Swapping side chains on a minibinder for a TlpA family reductase

A glutamate sits in a short loop between two strands of the target, a TlpA family protein disulfide reductase from the Bacteroidota/Chlorobiota group. Nearby helices add both greasy and polar side chains to the surrounding surface.

Target: MNRFYLLALAGLVLAGCQTDASPSADSPLVEVEDATELIDHVIEEGNEITVLNFWATWCGPCRIEFPDLKAFDEEMEGQGVEVRFVSVDDGEMMPQVREFLNEQGVTERSFVSPDNTMLAGQLHPMYGASLPVTFVVDAEGIVRGAHLGVITKDRLAEMVQGVRDGTLDITTQI

Starting binder, 65 residues: QKEILSPEEIRRLIEEEAEELVENDASDEEIKAVMDELAERSDNPKFAAFLFLQAVREARRRRRQ

Backbone model:
């Protein structure tokens, strides 16, 4: 009796390993026309701090940093800090945008602004079309900091802490 | 045809208008109208609109403190 029960449980466990390996297949893409619309969505979500990461499928450094951004977002779960990805790919590249987000396990909504590589420059002109660029935005929709180039979890944590303690100055992110 | 203001002039006007609107408890409709006017007078309309709305939100936050 016990051996039969244990064998059945072992077989069930092996069958249970067939999980949804690509949970972000249903991840919503929200199209935004400009930075004002993007920030309206950020404010509506109501998070204490939103990390906006600007990327594109053709941006190699953007793809390299993505796992650190995902890991940071997971570490900050339940702490009022959310990472949101903003693609500026051409409209015809949306299938590739979805494929990459799925590969990275992004399940929450992402933003897209097709054919709008200048979107980041609408948040701050020093951060024009260059990618990647990451902004840290507070609950009031105020851009508190920015980072040009590849970013790490440790740098993100430092920026978030700077927002919380009032020491982050966007002009020092040269 | 609206006259395009210099970047220096538009930044100054953004700060002045945002502060005044908040001091006077302007409606969202009034704020939007000023935003649209400032954007039309800027050589970078999208950034001017964004910067103005950020200035309004910052001024509102200061008053709540």
């Amino acid at each position: 009796m016990n051996r039969f029960y244990l064998l059945a449980l072992a077989g069930l466990v092996l069958a249970g390993c067939q999980t949804d390996a690509s949970p972000s297949a249903d991840s919503p893409l929200v199209e935004v026309e400009d930075a004002t619309e993007l920030i309206d969505h950020v404010i509506e979500e109501g998070n204490e701090i939103t990390v906006l990461n600007f990327w594109a499928t053709w941006c190699g450094p953007c793809r390299i940093e993505f796992p650190d951004l995902k890991a940071f977002d997971e570490e900050m779960e339940g702490q009022g800090v959310e990472v949101r990805f903003v693609s500026v790919d051409d409209g015809e590249m949306m299938p590739q945008v979805r494929e990459f987000l799925n590969e990275q396990g992004v399940t929450e909504r992402s933003f897209v602004s097709p054919d709008n590589t200048m979107l980041a420059g609408q948040l701050h002109p020093m951060y024009g079309a260059s990618l990647p660029v990451t902004f840290v935005v507070d609950a009031e929709g105020i851009v508190r900091g920015a980072h040009l180039g590849v970013i790490t979890k440790d740098r993100l944590a430092e920026m978030v802490q700077g927002v919380r303690d009032g020491t982050l100055d966007i002009t020092t992110q040269i | 045809q609206k006259e395009i203001l210099s970047p220096e002039e538009i930044r100054r006007l953004i700060e002045e208008e945002a502060e005044e609107l908040v001091e006077n408890d302007a409606s969202d409709e009034e704020i939007k109208a000023v935003m649209d006017e400032l954007a039309e007078r800027s050589d970078n309309p999208k950034f001017a609109a964004f910067l103005f709305l950020q200035a309004v939100r910052e001024a509102r936050r200061r008053r709540r403190q």

All structures here are modelled, and every verdict on binding is a prediction drawn from them, not a measurement. Each round makes swaps on the template, meaning the best design so far, and is compared with it. The first template is the starting binder, which has no reliable placement on the target.

1. K46E/L53I reverses a charge and reshapes a hydrophobic side chain, both in the binder's helix 3. Neither old residue has contacts that can be trusted. Predicted affinity falls, and the template stays. The variant also fails to settle on the target, so contacts offer no explanation.

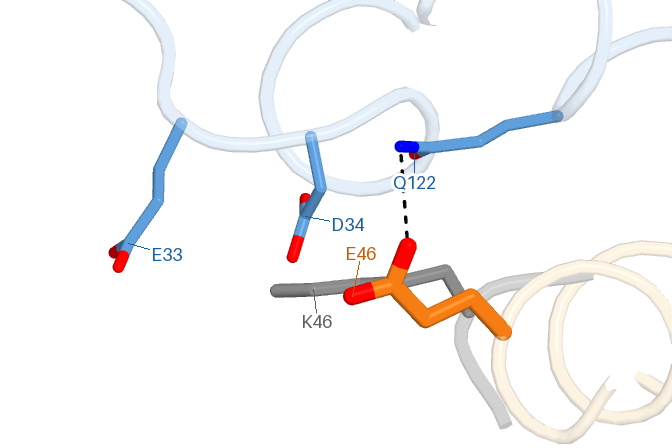
K46E near target E33, D34 and Q122, with the old side chain gray, the new one orange and target residues blue. These views use one predicted model apiece and draw its polar contacts as dashes; the text goes by what most predictions agree on, which may be fewer bonds.

2. K46N/L53N puts a small neutral amide at the same two positions, whose partners remain unknown. This design is predicted to bind worse and is dropped. Its placement is just as uncertain, and neither swap can be singled out.

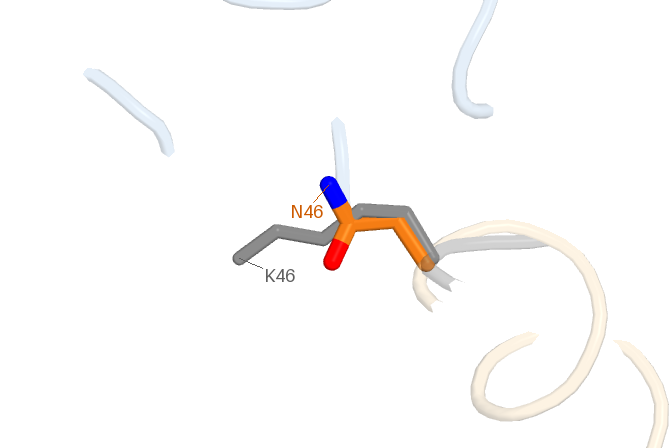
K46N, with the old binder overlaid on the new pose and no target residue close enough to draw.

3. L53F alone trades the leucine, still without a defined partner, for an aromatic ring. The swap is predicted to destabilize the complex, so L53 stays. Extra hydrophobic bulk here yields no dependable pose, and the cause of the loss is unclear.

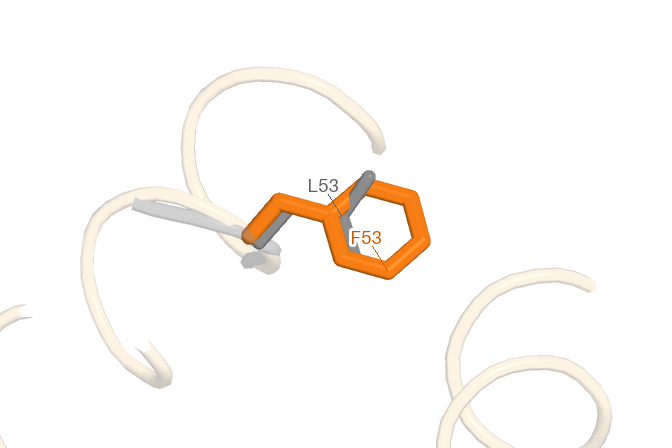
L53F, with the old binder overlaid on the new pose and no target residue within drawing range.

4. R11E/A49Q/R61F reverses a charge in helix 1, and adds an amide and a ring to helix 3. None of the old residues has an established contact. Predicted affinity rises, and this becomes the template. The binder now docks through helix 3: F61 rests against target E140, Q49 grazes target T36, and E11 makes no lasting contact. Removing two arginines also changes the overall charge, so the credit cannot go to any one swap.

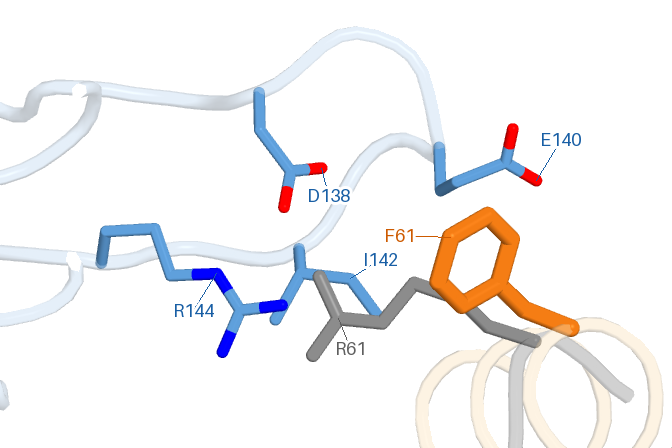
R61F beside target D138, E140, I142 and R144.

5. F47N/R57K/F61V alters three interface residues on helix 3. F47 lies along target Q122 through P125, and F61 touches target E140. R57 leans on target I43 and G141 and hydrogen bonds to the backbone of E140 and G141. The variant is predicted to bind far more weakly and is discarded. No reliable pose remains. Lysine keeps the charge but lacks arginine's reach and forked hydrogen-bonding group, which may matter, though two rings disappear at the same time.

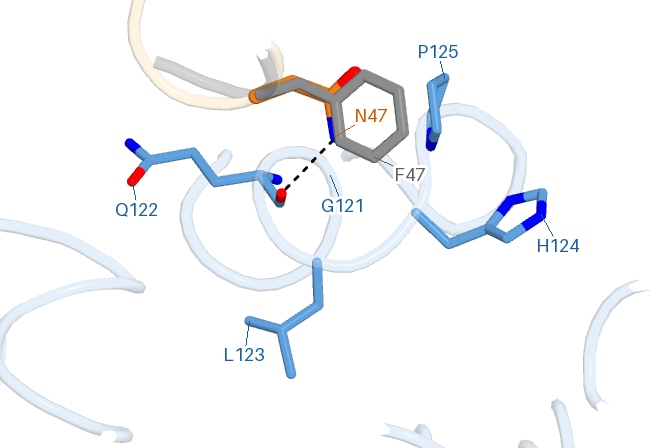
F47N beside target G121, Q122, L123, H124 and P125.

6. M35K/F61K introduces two lysines. M35, in helix 2, has no regular contact with the target, while F61 rests on target E140. The pair is predicted to stabilize the complex, and both swaps carry forward. K35 stays off the interface. K61 keeps the packing against E140 and adds a salt bridge to it, despite the like charge of target R144 nearby. That bridge is the likelier source of the gain, since a positive tip suits an acidic loop, but it is not tested alone.

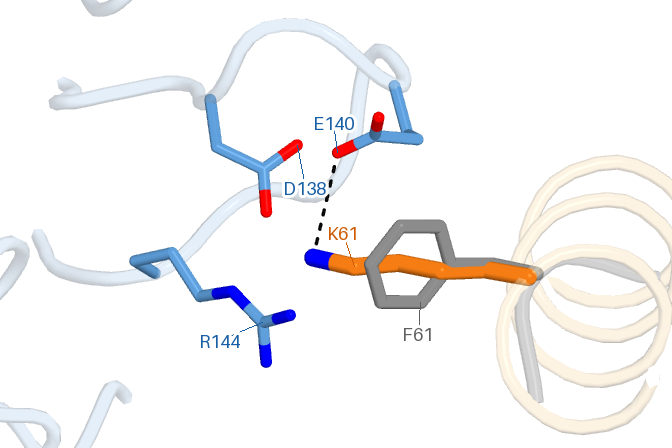
F61K with target D138, E140 and R144.

7. F47M/F50S/Q54L works along the middle of the binding helix. F47 covers target Q122 through P125, and F50 nestles among target A35, I39, L123 and V143. Q54 touches target I142 and hydrogen bonds to the backbone of V143. Predicted affinity falls sharply, leaving the template unchanged. The docking becomes uncertain. Serine probably cannot fill the hydrophobic pocket, and leucine's side chain cannot hydrogen bond, but their costs are not separable.

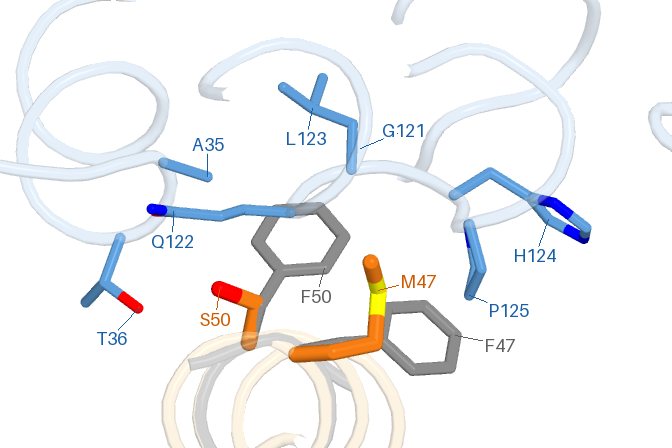
F50S and F47M, overlaid on the earlier pose, near target A35, T36 and G121 through P125.

8. R57H/E58Q/K61V changes three charged residues toward the end of helix 3. R57 holds the backbone of target E140 and G141 and touches I43. E58 lies on target I142 and pairs with R144, while K61 pairs with target E140. The design is predicted to bind much worse and is set aside. It has no trustworthy placement, plausibly because both salt bridges are given up and histidine is too short to stand in for arginine.

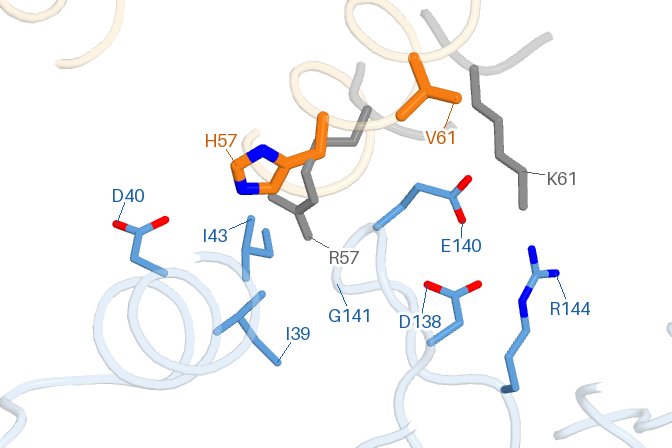
R57H and K61V near target I39, D40, I43, D138, E140, G141 and R144.

9. E16R reverses the charge of a helix 1 residue with no persistent target contact. Predicted affinity is about the same, and the template keeps E16. The arginine finds no partner either, which suggests that charge matters little at this spot.

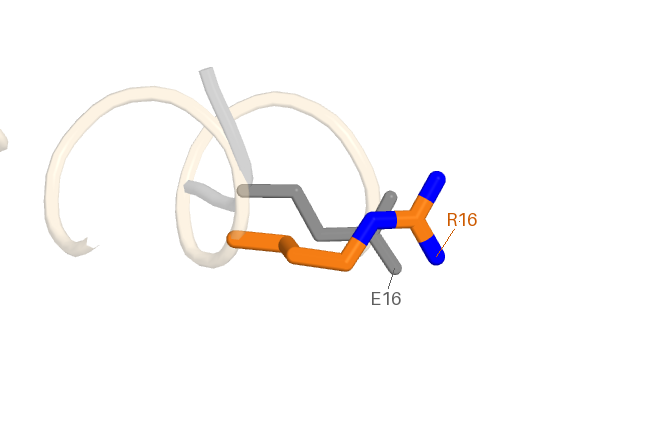
E16R, with no target residue near enough to show.

10. K46F/F47H/Q54L replaces three helix 3 residues. K46 touches target D34 and Q122 and forms a salt bridge with D34. F47 lines the target's Q122 to P125 stretch, and Q54 bonds to the backbone of target V143. This combination is predicted to destabilize the complex severely and is not kept. The model no longer places the binder with confidence. Hydrophobic side chains at 46 and 54 cannot supply those polar links, a likely cost, while the part played by H47 is unknown.

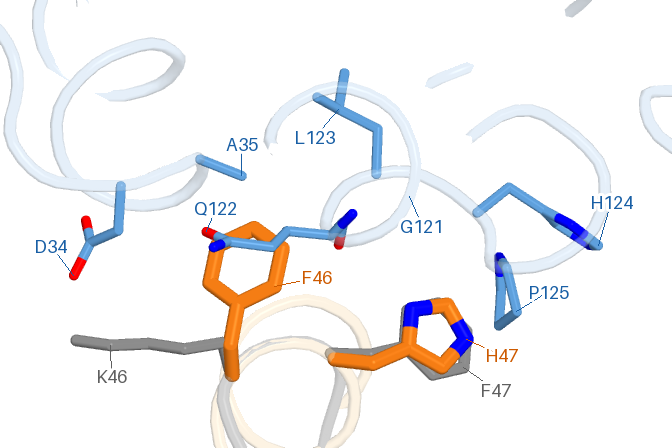
K46F and F47H, overlaid on the earlier pose, near target D34, A35 and G121 through P125.

11. E3P puts proline in the binder's N-terminal loop, where the glutamate has no stable target partner. Predicted binding is essentially unchanged, so E3 stays. P3 also remains off the interface, and any stiffening of the loop seems irrelevant to it.

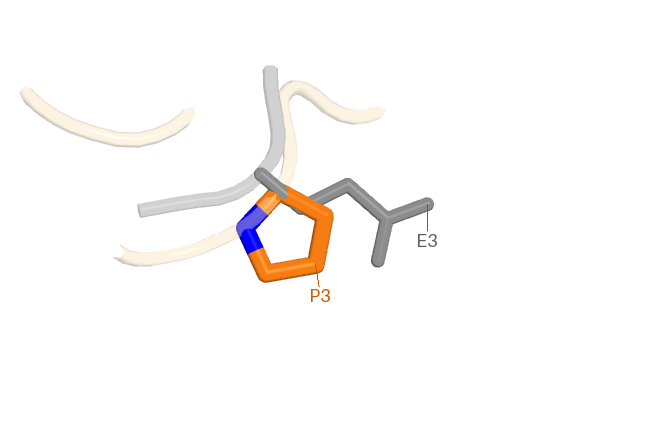
E3P, with no target residue close enough to appear.

12. F47R exchanges the ring lying on target Q122, L123, H124 and P125 for a long, charged side chain. The design is predicted to bind far more tightly and becomes the template. R47 still packs against Q122 and P125, and adds a hydrogen bond to the backbone of target G121. Arginine likely suits this edge because its hydrocarbon stem can pack while its tip reaches a backbone carbonyl. The gain belongs to this single swap, and comes even though binder E58 now sits near the like charge of target D169.

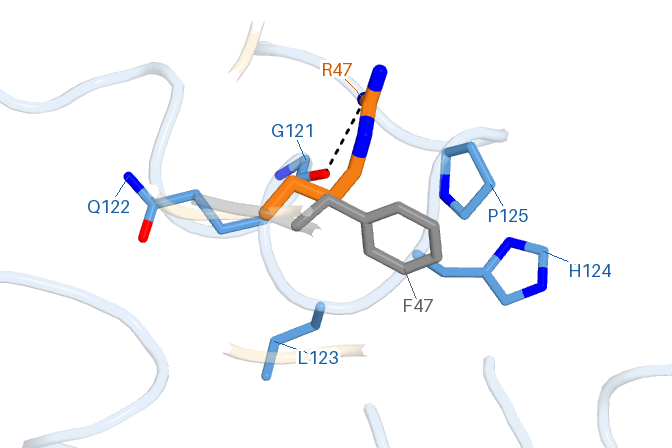
F47R against target G121, Q122, L123, H124 and P125.

13. Q49L/E58R makes one helix 3 position greasy and reverses the charge of another. Q49 only brushes target T36. E58 touches target I142 and pairs with R144, with D169 close by. Predicted affinity falls steeply, and the template stands. L49 loses touch with the target, and R58 keeps I142 but loses the salt bridge. Neighbors shift too: binder R57 gives up target I43 and its bond to G141 while pairing with D40, binder Q54 gains contacts with target G141 and V143, and binder K46 leaves target Q122. Facing R144 with another arginine is a plausible cause, though Q49L may contribute.

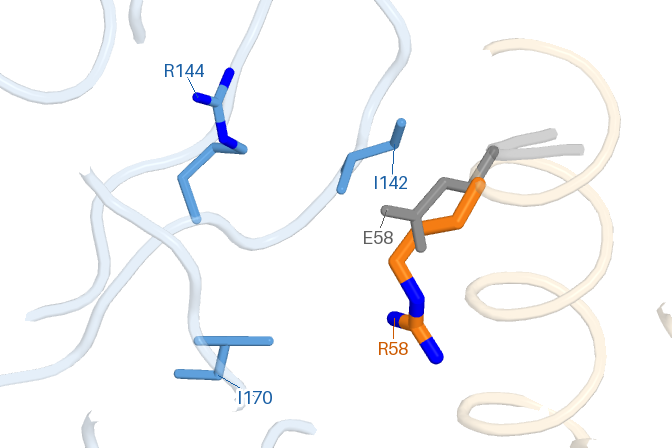
E58R near target I142, R144 and I170.

14. E11A/Q49L replaces two polar residues at the rim. E11 in helix 1 now just reaches target P125, and Q49 grazes target T36. The variant is predicted to bind much more weakly and is dropped. A11 loses its contact, while L49 still skims T36. Binder R47 gains a backbone hydrogen bond to target P125, binder L51 packs there too, and binder E58 moves clear of target D169. These contacts do not explain so large a loss. Q49L is shared with round 13, making it a suspect without isolating it.

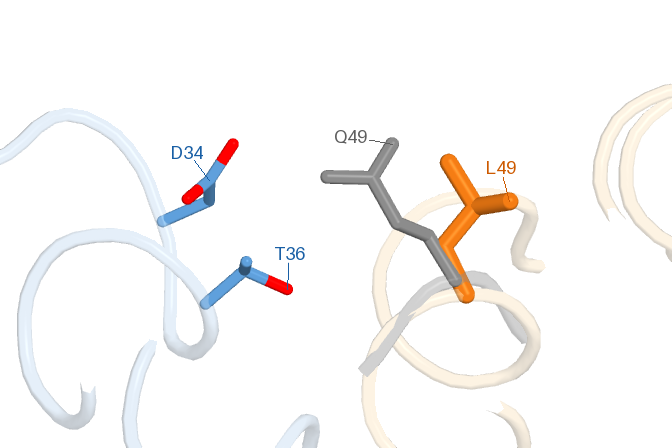
Q49L beside target D34 and T36.

15. R57S shortens the helix 3 residue that touches target I43 and hydrogen bonds to the backbone of E140 and G141. With this one swap the binder is predicted to bind far worse, so R57 is retained. A dependable pose is lost. Serine is presumably too short to reach the loop, and the result supports the suspicion that replacing R57 also hurts in rounds 5 and 8.

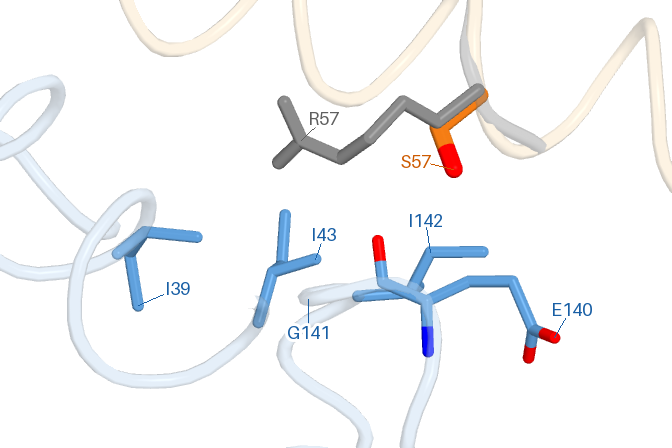
R57S, overlaid on the earlier pose, near target I39, I43, E140, G141 and I142.

16. N44H/K46S/F50L changes the start of helix 3 and the loop before it. N44 lightly touches target Q122, K46 pairs with target D34, and F50 fills the pocket of target A35, I39, L123 and V143. Predicted affinity falls a long way, and the template is kept. The binder's position becomes unreliable. Serine cannot form the salt bridge, and leucine may underfill the pocket, but the individual effects are unresolved.

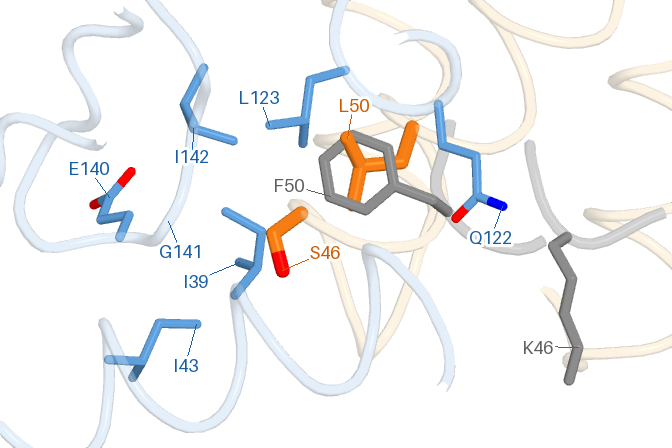
F50L and K46S near target I39, I43, Q122, L123, E140, G141 and I142.

The best design is the template from round 12, which differs from the start by R11E/M35K/F47R/A49Q/R61K. It has a confidently modelled interface and is predicted to bind far better than the starting binder.

Final binder: QKEILSPEEIERLIEEEAEELVENDASDEEIKAVKDELAERSDNPKRAQFLFLQAVREARKRRRQ

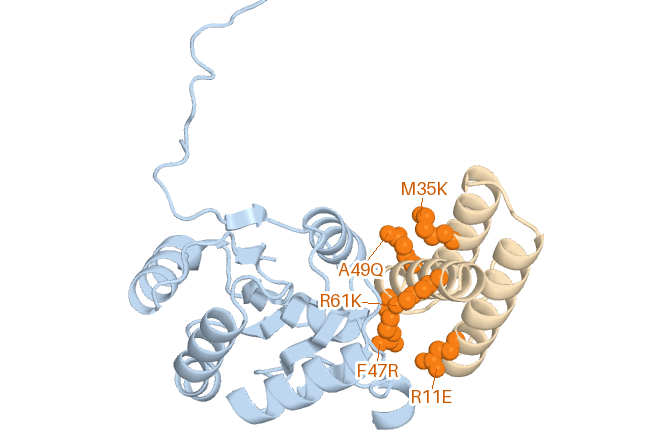
The final complex, with the target pale blue, the binder pale orange and side chains that differ from the start as orange spheres.

For this target, the predictions favor one helix with a hydrophobic center and long polar side chains around it. Binder F50 supplies the center, among target A35, I39, L123 and V143. Binder R47, Q54 and R57 hydrogen bond to the target's backbone at G121, V143 and E140/G141, respectively. The two arginines have the clearest support, because each is tested by a single swap.

The predictions also favor matched charges along the helix: binder K46 with target D34, binder E58 with target R144, binder K61 with target D138 and E140, and binder R64 with target E140. They argue against shortening R57 and, on evidence from combined swaps, against shrinking F50, removing those charges at 46 or 58, or putting leucine at 49 or 54. The swaps tried at binder positions 3 and 16, off the interface, make little predicted difference.